Side-chain changes in a minibinder designed against an NlpC/P60 protein

The target was an NlpC/P60 domain-containing protein from Sinomicrobium, possibly one domain of it: MKNRYILVSLVLFFICSCGSKKSTVNMITDPYVNAELGKNPKVDQIKVIRDMDIVIEEKEKKPDLISPGDRAYFAKVLGVKPSEITNQKLYAYIKEWQGVPYLYGGETKRGIDCSALMRDLYRKVYDVELPRTASEIMLNDDHVERFRSLKYLKEGDLVFFRSSNEKIMTHVGIYLKNMKFLSATESQGVQITSLKDPYWRNTYKLSGRIRPGEISMR

The starting design was a 68-residue minibinder: SLMELLLSEEVRKNPKLAKKLFKEIVKEMKKNGQTESDFYRQAFEINPDGLFEFLDDYGDFFDKYWGQ

In silico complex, binder last:
Amino acid sequence: MKNRYILVSLVLFFICSCGSKKSTVNMITDPYVNAELGKNPKVDQIKVIRDMDIVIEEKEKKPDLISPGDRAYFAKVLGVKPSEITNQKLYAYIKEWQGVPYLYGGETKRGIDCSALMRDLYRKVYDVELPRTASEIMLNDDHVERFRSLKYLKEGDLVFFRSSNEKIMTHVGIYLKNMKFLSATESQGVQITSLKDPYWRNTYKLSGRIRPGEISMR
Amino acid sequence: SLMELLLSEEVRKNPKLAKKLFKEIVKEMKKNGQTESDFYRQAFEINPDGLFEFLDDYGDFFDKYWGQ
Repeated sequence: MKNRYILVSLVLFFICSCGSKKSTVNMITDPYVNAELGKNPKVDQIKVIRDMDIVIEEKEKKPDLISPGDRAYFAKVLGVKPSEITNQKLYAYIKEWQGVPYLYGGETKRGIDCSALMRDLYRKVYDVELPRTASEIMLNDDHVERFRSLKYLKEGDLVFFRSSNEKIMTHVGIYLKNMKFLSATESQGVQITSLKDPYWRNTYKLSGRIRPGEISMR
Repeated sequence: SLMELLLSEEVRKNPKLAKKLFKEIVKEMKKNGQTESDFYRQAFEINPDGLFEFLDDYGDFFDKYWGQ
């Protein structure tokens, strides 16, 4: 399978999602040509070049990792505005992994368990190495700031769960927005679910935030 | 031990005693160079049910206190 759809989406979004960039051109010189000539123009999308030249405006920008359609999808699932979906690495990761089945001890797209998913996500999105199990992550010295109250949750915080009578933490996920979190569940694989769901609400035990300095460490 | 007592149902039902005992445990642990992580590790090993029931009852107090 090729990712032609991704490329097409990125191109369309460069052009369409920034509509204020193009229709106001009255430039005398082509900003495209200026960019090619090694100029670093602060080209205003108010296009001061109209006539013969193509202004290669260009502020150079990297392609978004997720499309406007992906952004709208996640905003709908999370019950927030699309403008609140800002961590492109995180949501690109979630898009890639949603639906991957659960496998105890699993670490791959063929099957993954809850803590392995968090470990892989944190490494790829935040450049942080986590311990392998939910209990070890929760008990990690000086790397996790722990709190019980849900009101302190921010995107990226870890949420820990324990089934009754288990001696260990039995589940871990990453908090997103609006009381929703991502985890690898036994019933549905990698999915976004809610802390308002009675099962998750009743098994929720603790939250943990990676200390600010740890995100820049390996 | 004092940790076992803190995590008992009897202590949790008495807020003044629970908070006082928690403060004493934290004070003694800090005196011995132990951290918040050491508290969670010890409590979780001794009585994980008691730990999380304590946090259910006293979570706002706990979230604020140890950070000092």

All structures and outcomes reported here were predicted by a structural model, and none was verified by experiment.

The site combined a nonpolar patch (target Met138, Leu139, Ile168, Met169 and Leu206) with basic residues (Arg146, Arg148, Arg162 and Lys205) and an acidic pair (Asp141 and Asp142). The binder met it with its fourth and fifth helices, laying Tyr40, Phe44 and Phe52 on the nonpolar surface and pairing Glu36, Asp49 and Asp56 with the arginines. Each trial altered the best design so far, called the incumbent, and was compared with it.

Trial 1 made the change Phe62Tyr in the binder's fifth helix, where the phenylalanine had no lasting contact with the target. The variant was a better predicted binder and became the incumbent. Tyr62 only grazed target Arg146. Its hydroxyl may have suited that polar edge, but so light a contact did not clearly explain the gain.

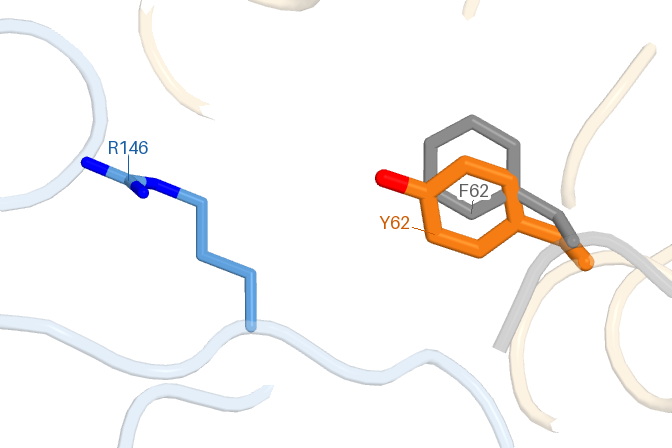
Phe62Tyr beside target Arg146, with the old side chain in gray, the new one in orange and the target residue in blue. Only one of the repeated predictions is pictured each time, with dashes for its possible hydrogen bonds; some don't hold up in repeat predictions, and the text doesn't count them.

Trial 2 tested Ser37Asp in the fourth helix. The serine hydrogen-bonded to target Asp142, Arg146 and the backbone of Asp141. The change was predicted to diminish binding greatly and was dropped. The binder shifted, and Asp37 formed salt bridges with target Arg146 and Arg211, while binder Arg41 ended up near those same positive charges and lost its bond to the target Leu139 backbone. The acidic pair had probably repelled the new carboxylate.

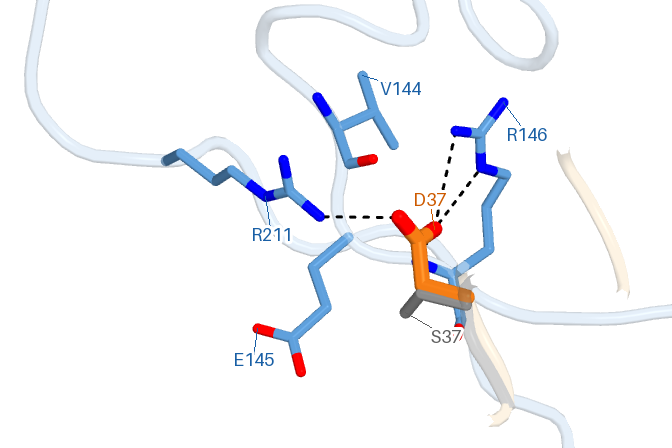
Ser37Asp with target Glu145, Arg146 and Arg211, the old binder laid onto the new pose.

Trial 3 introduced Pro48Gln in the fifth helix, where the proline brushed target Arg162. Predicted binding was essentially unchanged, and the incumbent stayed. Gln48 lay against Arg162 and hydrogen-bonded to it. Contacts elsewhere were both gained and lost, and may have cancelled out.

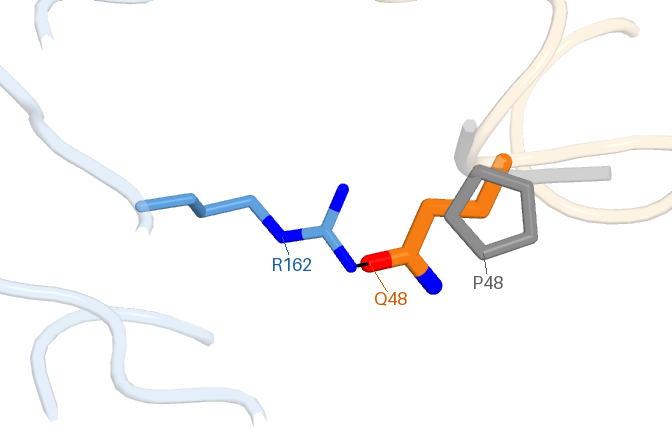
Pro48Gln beside target Arg162.

In trial 4, Arg41Lys replaced a fourth-helix arginine that hydrogen-bonded to the backbone of target Leu139. The variant was neither a better nor a poorer predicted binder and was not kept. Lys41 rested against Leu139 without that bond, suggesting that either long, positive side chain could serve here.

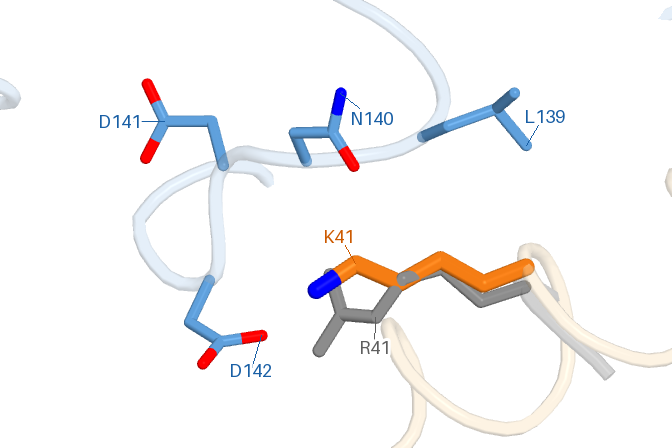
Arg41Lys with target Leu139, Asn140, Asp141 and Asp142.

Trial 5 made Phe52Ala in the fifth helix, where the ring sat against target Met138, Arg162, Met169 and Lys205. This gave a far poorer predicted binder, which was discarded. It could no longer be placed reliably on the target. A methyl group presumably could not fill the space between the methionines and the aliphatic stems of the basic residues.

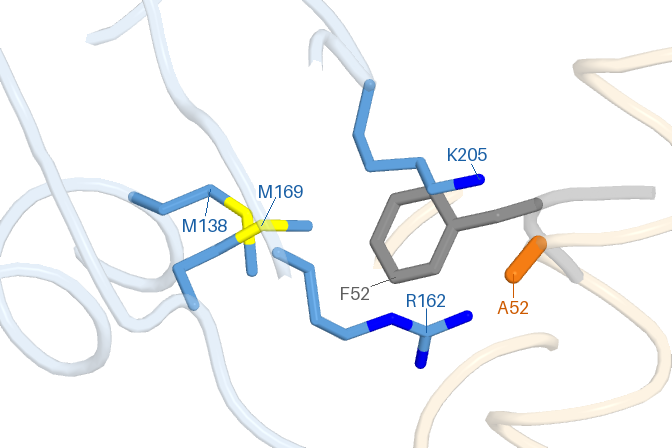
Phe52Ala with target Met138, Arg162, Met169 and Lys205.

Trial 6 tested Asp63Gln, further along the same helix. The aspartate lay against target Phe147, Arg148 and Tyr152 and hydrogen-bonded to the backbone of Arg148 and Ser149. The change was predicted to diminish binding and was not retained. Gln63 made no persistent contact with the target. A short carboxylate readily accepts hydrogen bonds from neighbouring backbone amides, and the longer, neutral glutamine probably fitted this loop less well.

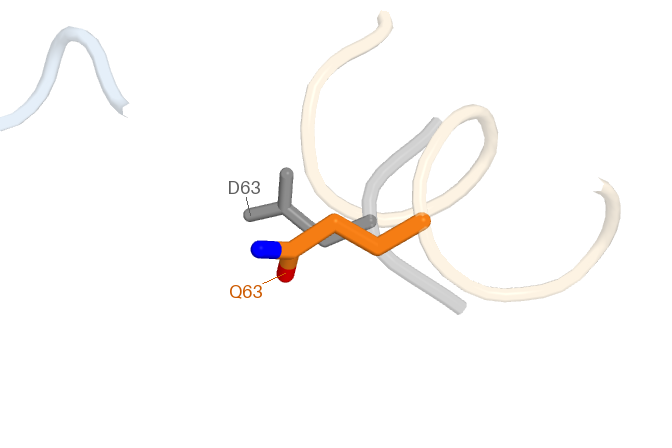
Asp63Gln, with the old binder laid onto the new pose.

Trial 7 introduced Phe52Leu, again replacing the ring that touched target Met138, Arg162, Met169 and Lys205. The result was a much poorer predicted binder, and Phe52 stayed. As with alanine, no dependable binding arrangement emerged. Nonpolar character alone was apparently insufficient, and the ring's size or flat shape seemed to matter.

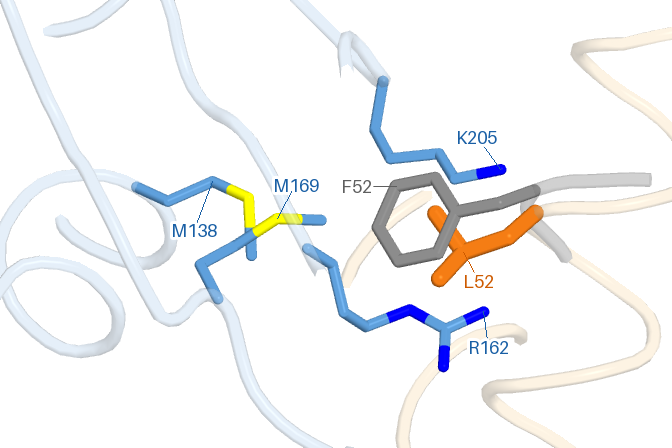
Phe52Leu with target Met138, Arg162, Met169 and Lys205.

Trial 8 combined Tyr40Ile, Pro48Gln and Gly67Ser. Tyr40, in the fourth helix, rested on target Arg146 and Leu206, Pro48 grazed target Arg162, and Gly67, at the end of the fifth helix, had no regular partner. Together the changes were predicted to boost binding, and all three were carried forward. Ile40 kept contact with Arg146, Gln48 hydrogen-bonded to Arg162 and the backbone of target Lys167, and Ser67 bonded to the Arg146 backbone. The added hydrogen bonds may have helped, but no single change could be credited, and Pro48Gln alone had been neutral.

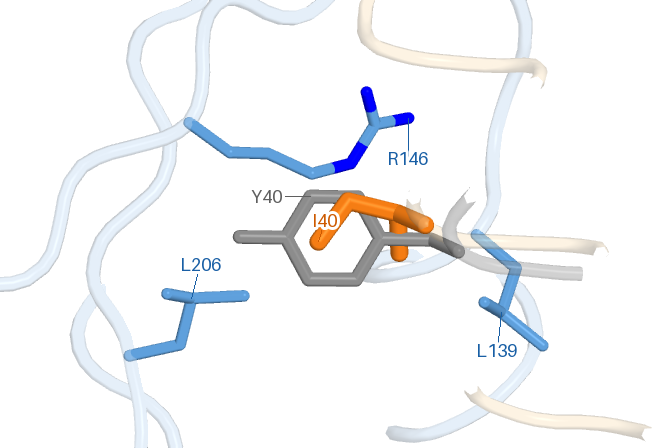
Tyr40Ile with target Leu139, Arg146 and Leu206.

Trial 9 combined Glu36Asp, Phe52Gln and Gly59Gln. Glu36 formed a salt bridge with target Arg146, Phe52 occupied its methionine-lined site, and Gly59 lightly touched target Arg148 and Ser149. The variant was a poorer predicted binder and was set aside. It docked differently, with Asp36 bonding to the backbone of target Arg148 and Ser149, Gln52 to target Arg162, and Gln59 to target Lys205. These polar contacts probably failed to replace the ring's packing, although the three effects could not be separated.

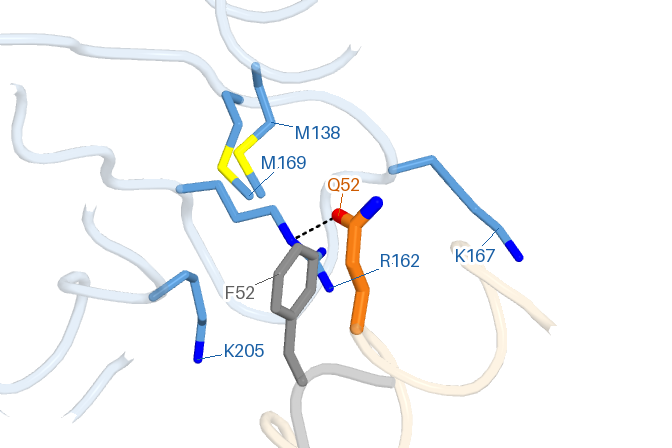
Phe52Gln with target Met138, Arg162, Lys167, Met169 and Lys205.

Trial 10 made Thr35Tyr in the loop before the fourth helix, where the threonine had no stable contact with the target. The change was predicted to diminish binding and was dropped. Tyr35 found no partner either, while binder Ser37 lost its bond to target Arg146, and binder Gln48 and Phe52 also gave up contacts. The bulky ring may have acted indirectly, but the cause was unclear.

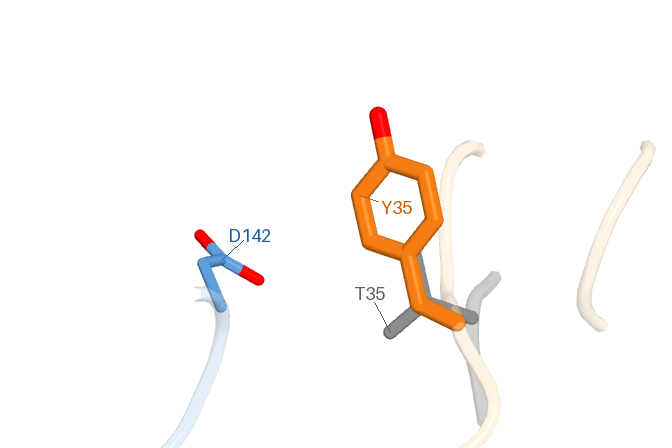
Thr35Tyr near target Asp142.

In trial 11, Leu55Phe replaced a fifth-helix leucine that leaned on target Arg148. A poorer predicted binder resulted, and the incumbent stood. Phe55 lay against target Leu206 instead, which suggested that this nonpolar contact did not make up for leaving Arg148.

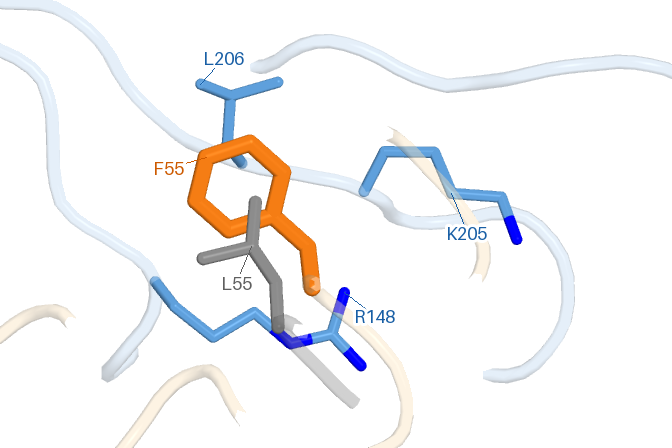
Leu55Phe with target Arg148, Lys205 and Leu206.

Trial 12 combined Thr35Glu, Ile40Leu and Phe52Trp. Thr35 had no steady partner, Ile40 touched target Arg146, and Phe52 contacted target Met138, Arg162, Met169 and Lys205. The set was predicted to diminish binding sharply and was rejected. Glu35 sat near the like charge of target Asp142, Leu40 made only glancing contacts, and Trp52 did not retain Met169. Binder Glu36 and Ser37 also lost their bonds to Arg146. Repulsion, looser packing and an oversized ring could each have contributed.

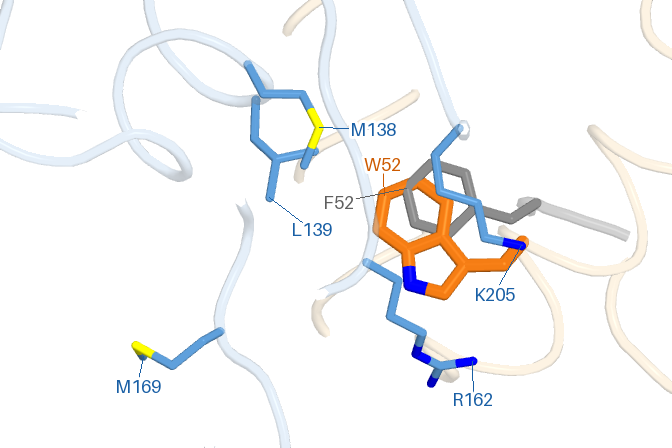
Phe52Trp with target Met138, Leu139, Arg162, Met169 and Lys205.

Trial 13 brought together Phe44Val, Leu55Gln and Gln68Tyr. Phe44 lay on target Met138 and Leu139, Leu55 on target Arg148, and the terminal Gln68 had no lasting contact. Predicted binding stayed about level, so none was kept. Val44 and Gln55 retained the old partners, while Tyr68 engaged target Glu145, Phe147 and Tyr152. The binder shifted and its Glu36 lost the salt bridge to target Arg146, perhaps offsetting the new contacts.

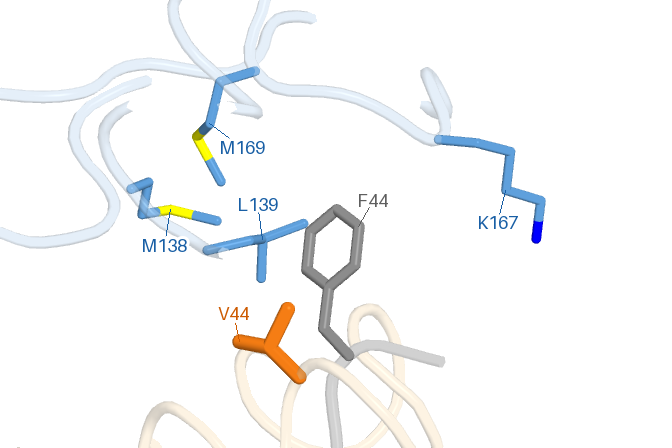
Phe44Val with target Met138, Leu139, Lys167 and Met169.

Trial 14 tested Phe44Leu alone, replacing the fourth-helix ring that rested on target Met138 and Leu139. This variant was a better predicted binder and became the incumbent. Leu44 settled against target Ile168, as did binder Phe52, and binder Ser37 gained a hydrogen bond to target Asp141. Some contacts lapsed, including that of binder Ile40 with target Arg146. The smaller side chain may have allowed a closer fit around Ile168, a contact that valine had not made in trial 13.

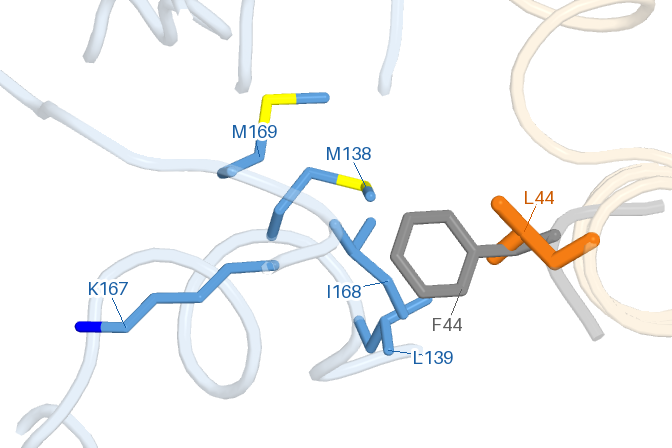
Phe44Leu with target Met138, Leu139, Lys167, Ile168 and Met169.

Trial 15 applied Ser37Asp to the new incumbent, in which the serine hydrogen-bonded to target Asp141 and Arg146. The change was predicted to diminish binding, and serine was retained. Asp37 formed a salt bridge with Arg146 but lay close to target Asp141 and Asp142. As in trial 2, repulsion from this pair probably outweighed the attraction to arginine.

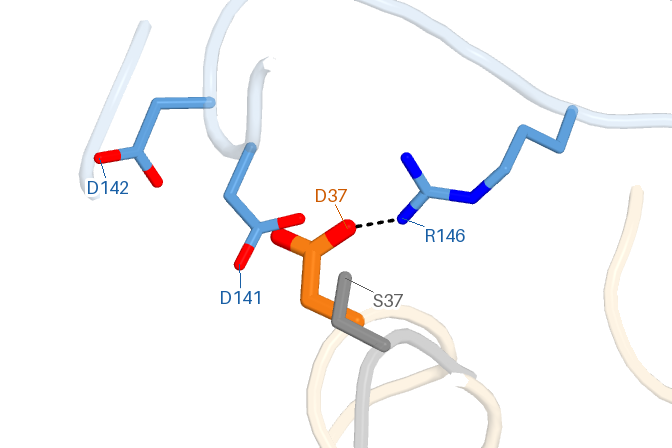
Ser37Asp with target Asp141, Asp142 and Arg146.

Trial 16 made Asp60Thr in the fifth helix, where the aspartate hydrogen-bonded to target Ser149. The variant was a comparable predicted binder and was not adopted. Thr60 had no persistent contact, and the binder shifted, its Glu36 trading the salt bridge with target Arg146 for contacts with target Phe147 and the Arg148 backbone. The Ser149 bond appeared dispensable, perhaps because this rearrangement compensated.

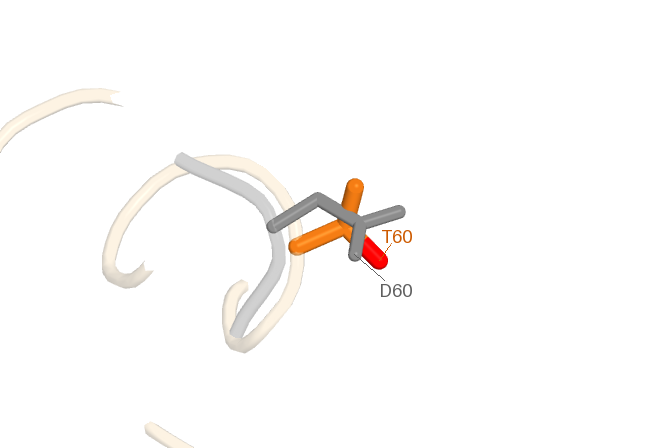
Asp60Thr, with the old binder laid onto the new pose.

The best design overall came from trial 14 and carried Tyr40Ile, Phe44Leu, Pro48Gln, Phe62Tyr and Gly67Ser. It was a far better predicted binder than the starting design, and its interface was modelled with confidence.

Its sequence was: SLMELLLSEEVRKNPKLAKKLFKEIVKEMKKNGQTESDFIRQALEINQDGLFEFLDDYGDFYDKYWSQ

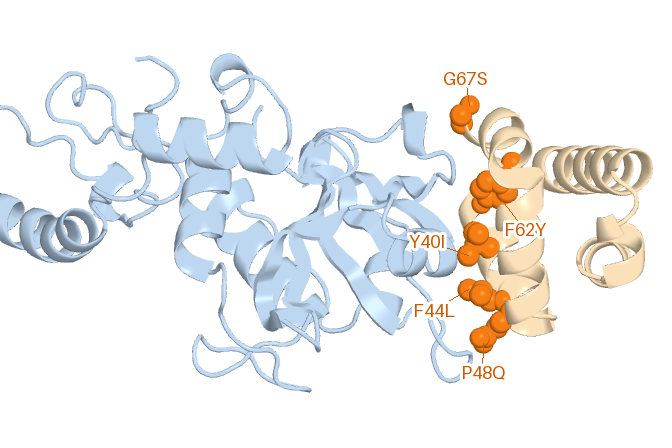
The final complex, with the target in pale blue, the binder in pale orange and the side chains that differ from the start as orange spheres.

Taken together, the predictions favored a closely fitted nonpolar centre. Binder Phe52 appeared to anchor it against target Arg162, Ile168, Met169 and Lys205. Alanine and leucine there were predicted to diminish binding greatly, and combinations containing glutamine or tryptophan also fared worse. Leucine was favored over phenylalanine at binder positions 44 and 55, facing target Ile168 and Arg148 respectively. Tyr62 and the group of Ile40, Gln48 and Ser67 were also favored, although of these only Gln48 held a steady contact in the final complex.

Around that centre, the favored design paired binder Glu36, Asp49 and Asp56 with basic target residues, though none was tested alone. The predictions preferred aspartate at binder position 63, against the backbone of target Arg148 and Ser149, and a small, neutral hydrogen-bonding residue at position 37. They tolerated lysine at 41 and threonine at 60. They disfavored losing the phenylalanine at 52, adding aromatic bulk at 35 or 55, and placing negative charge beside target Asp141 and Asp142, even when it gained a salt bridge.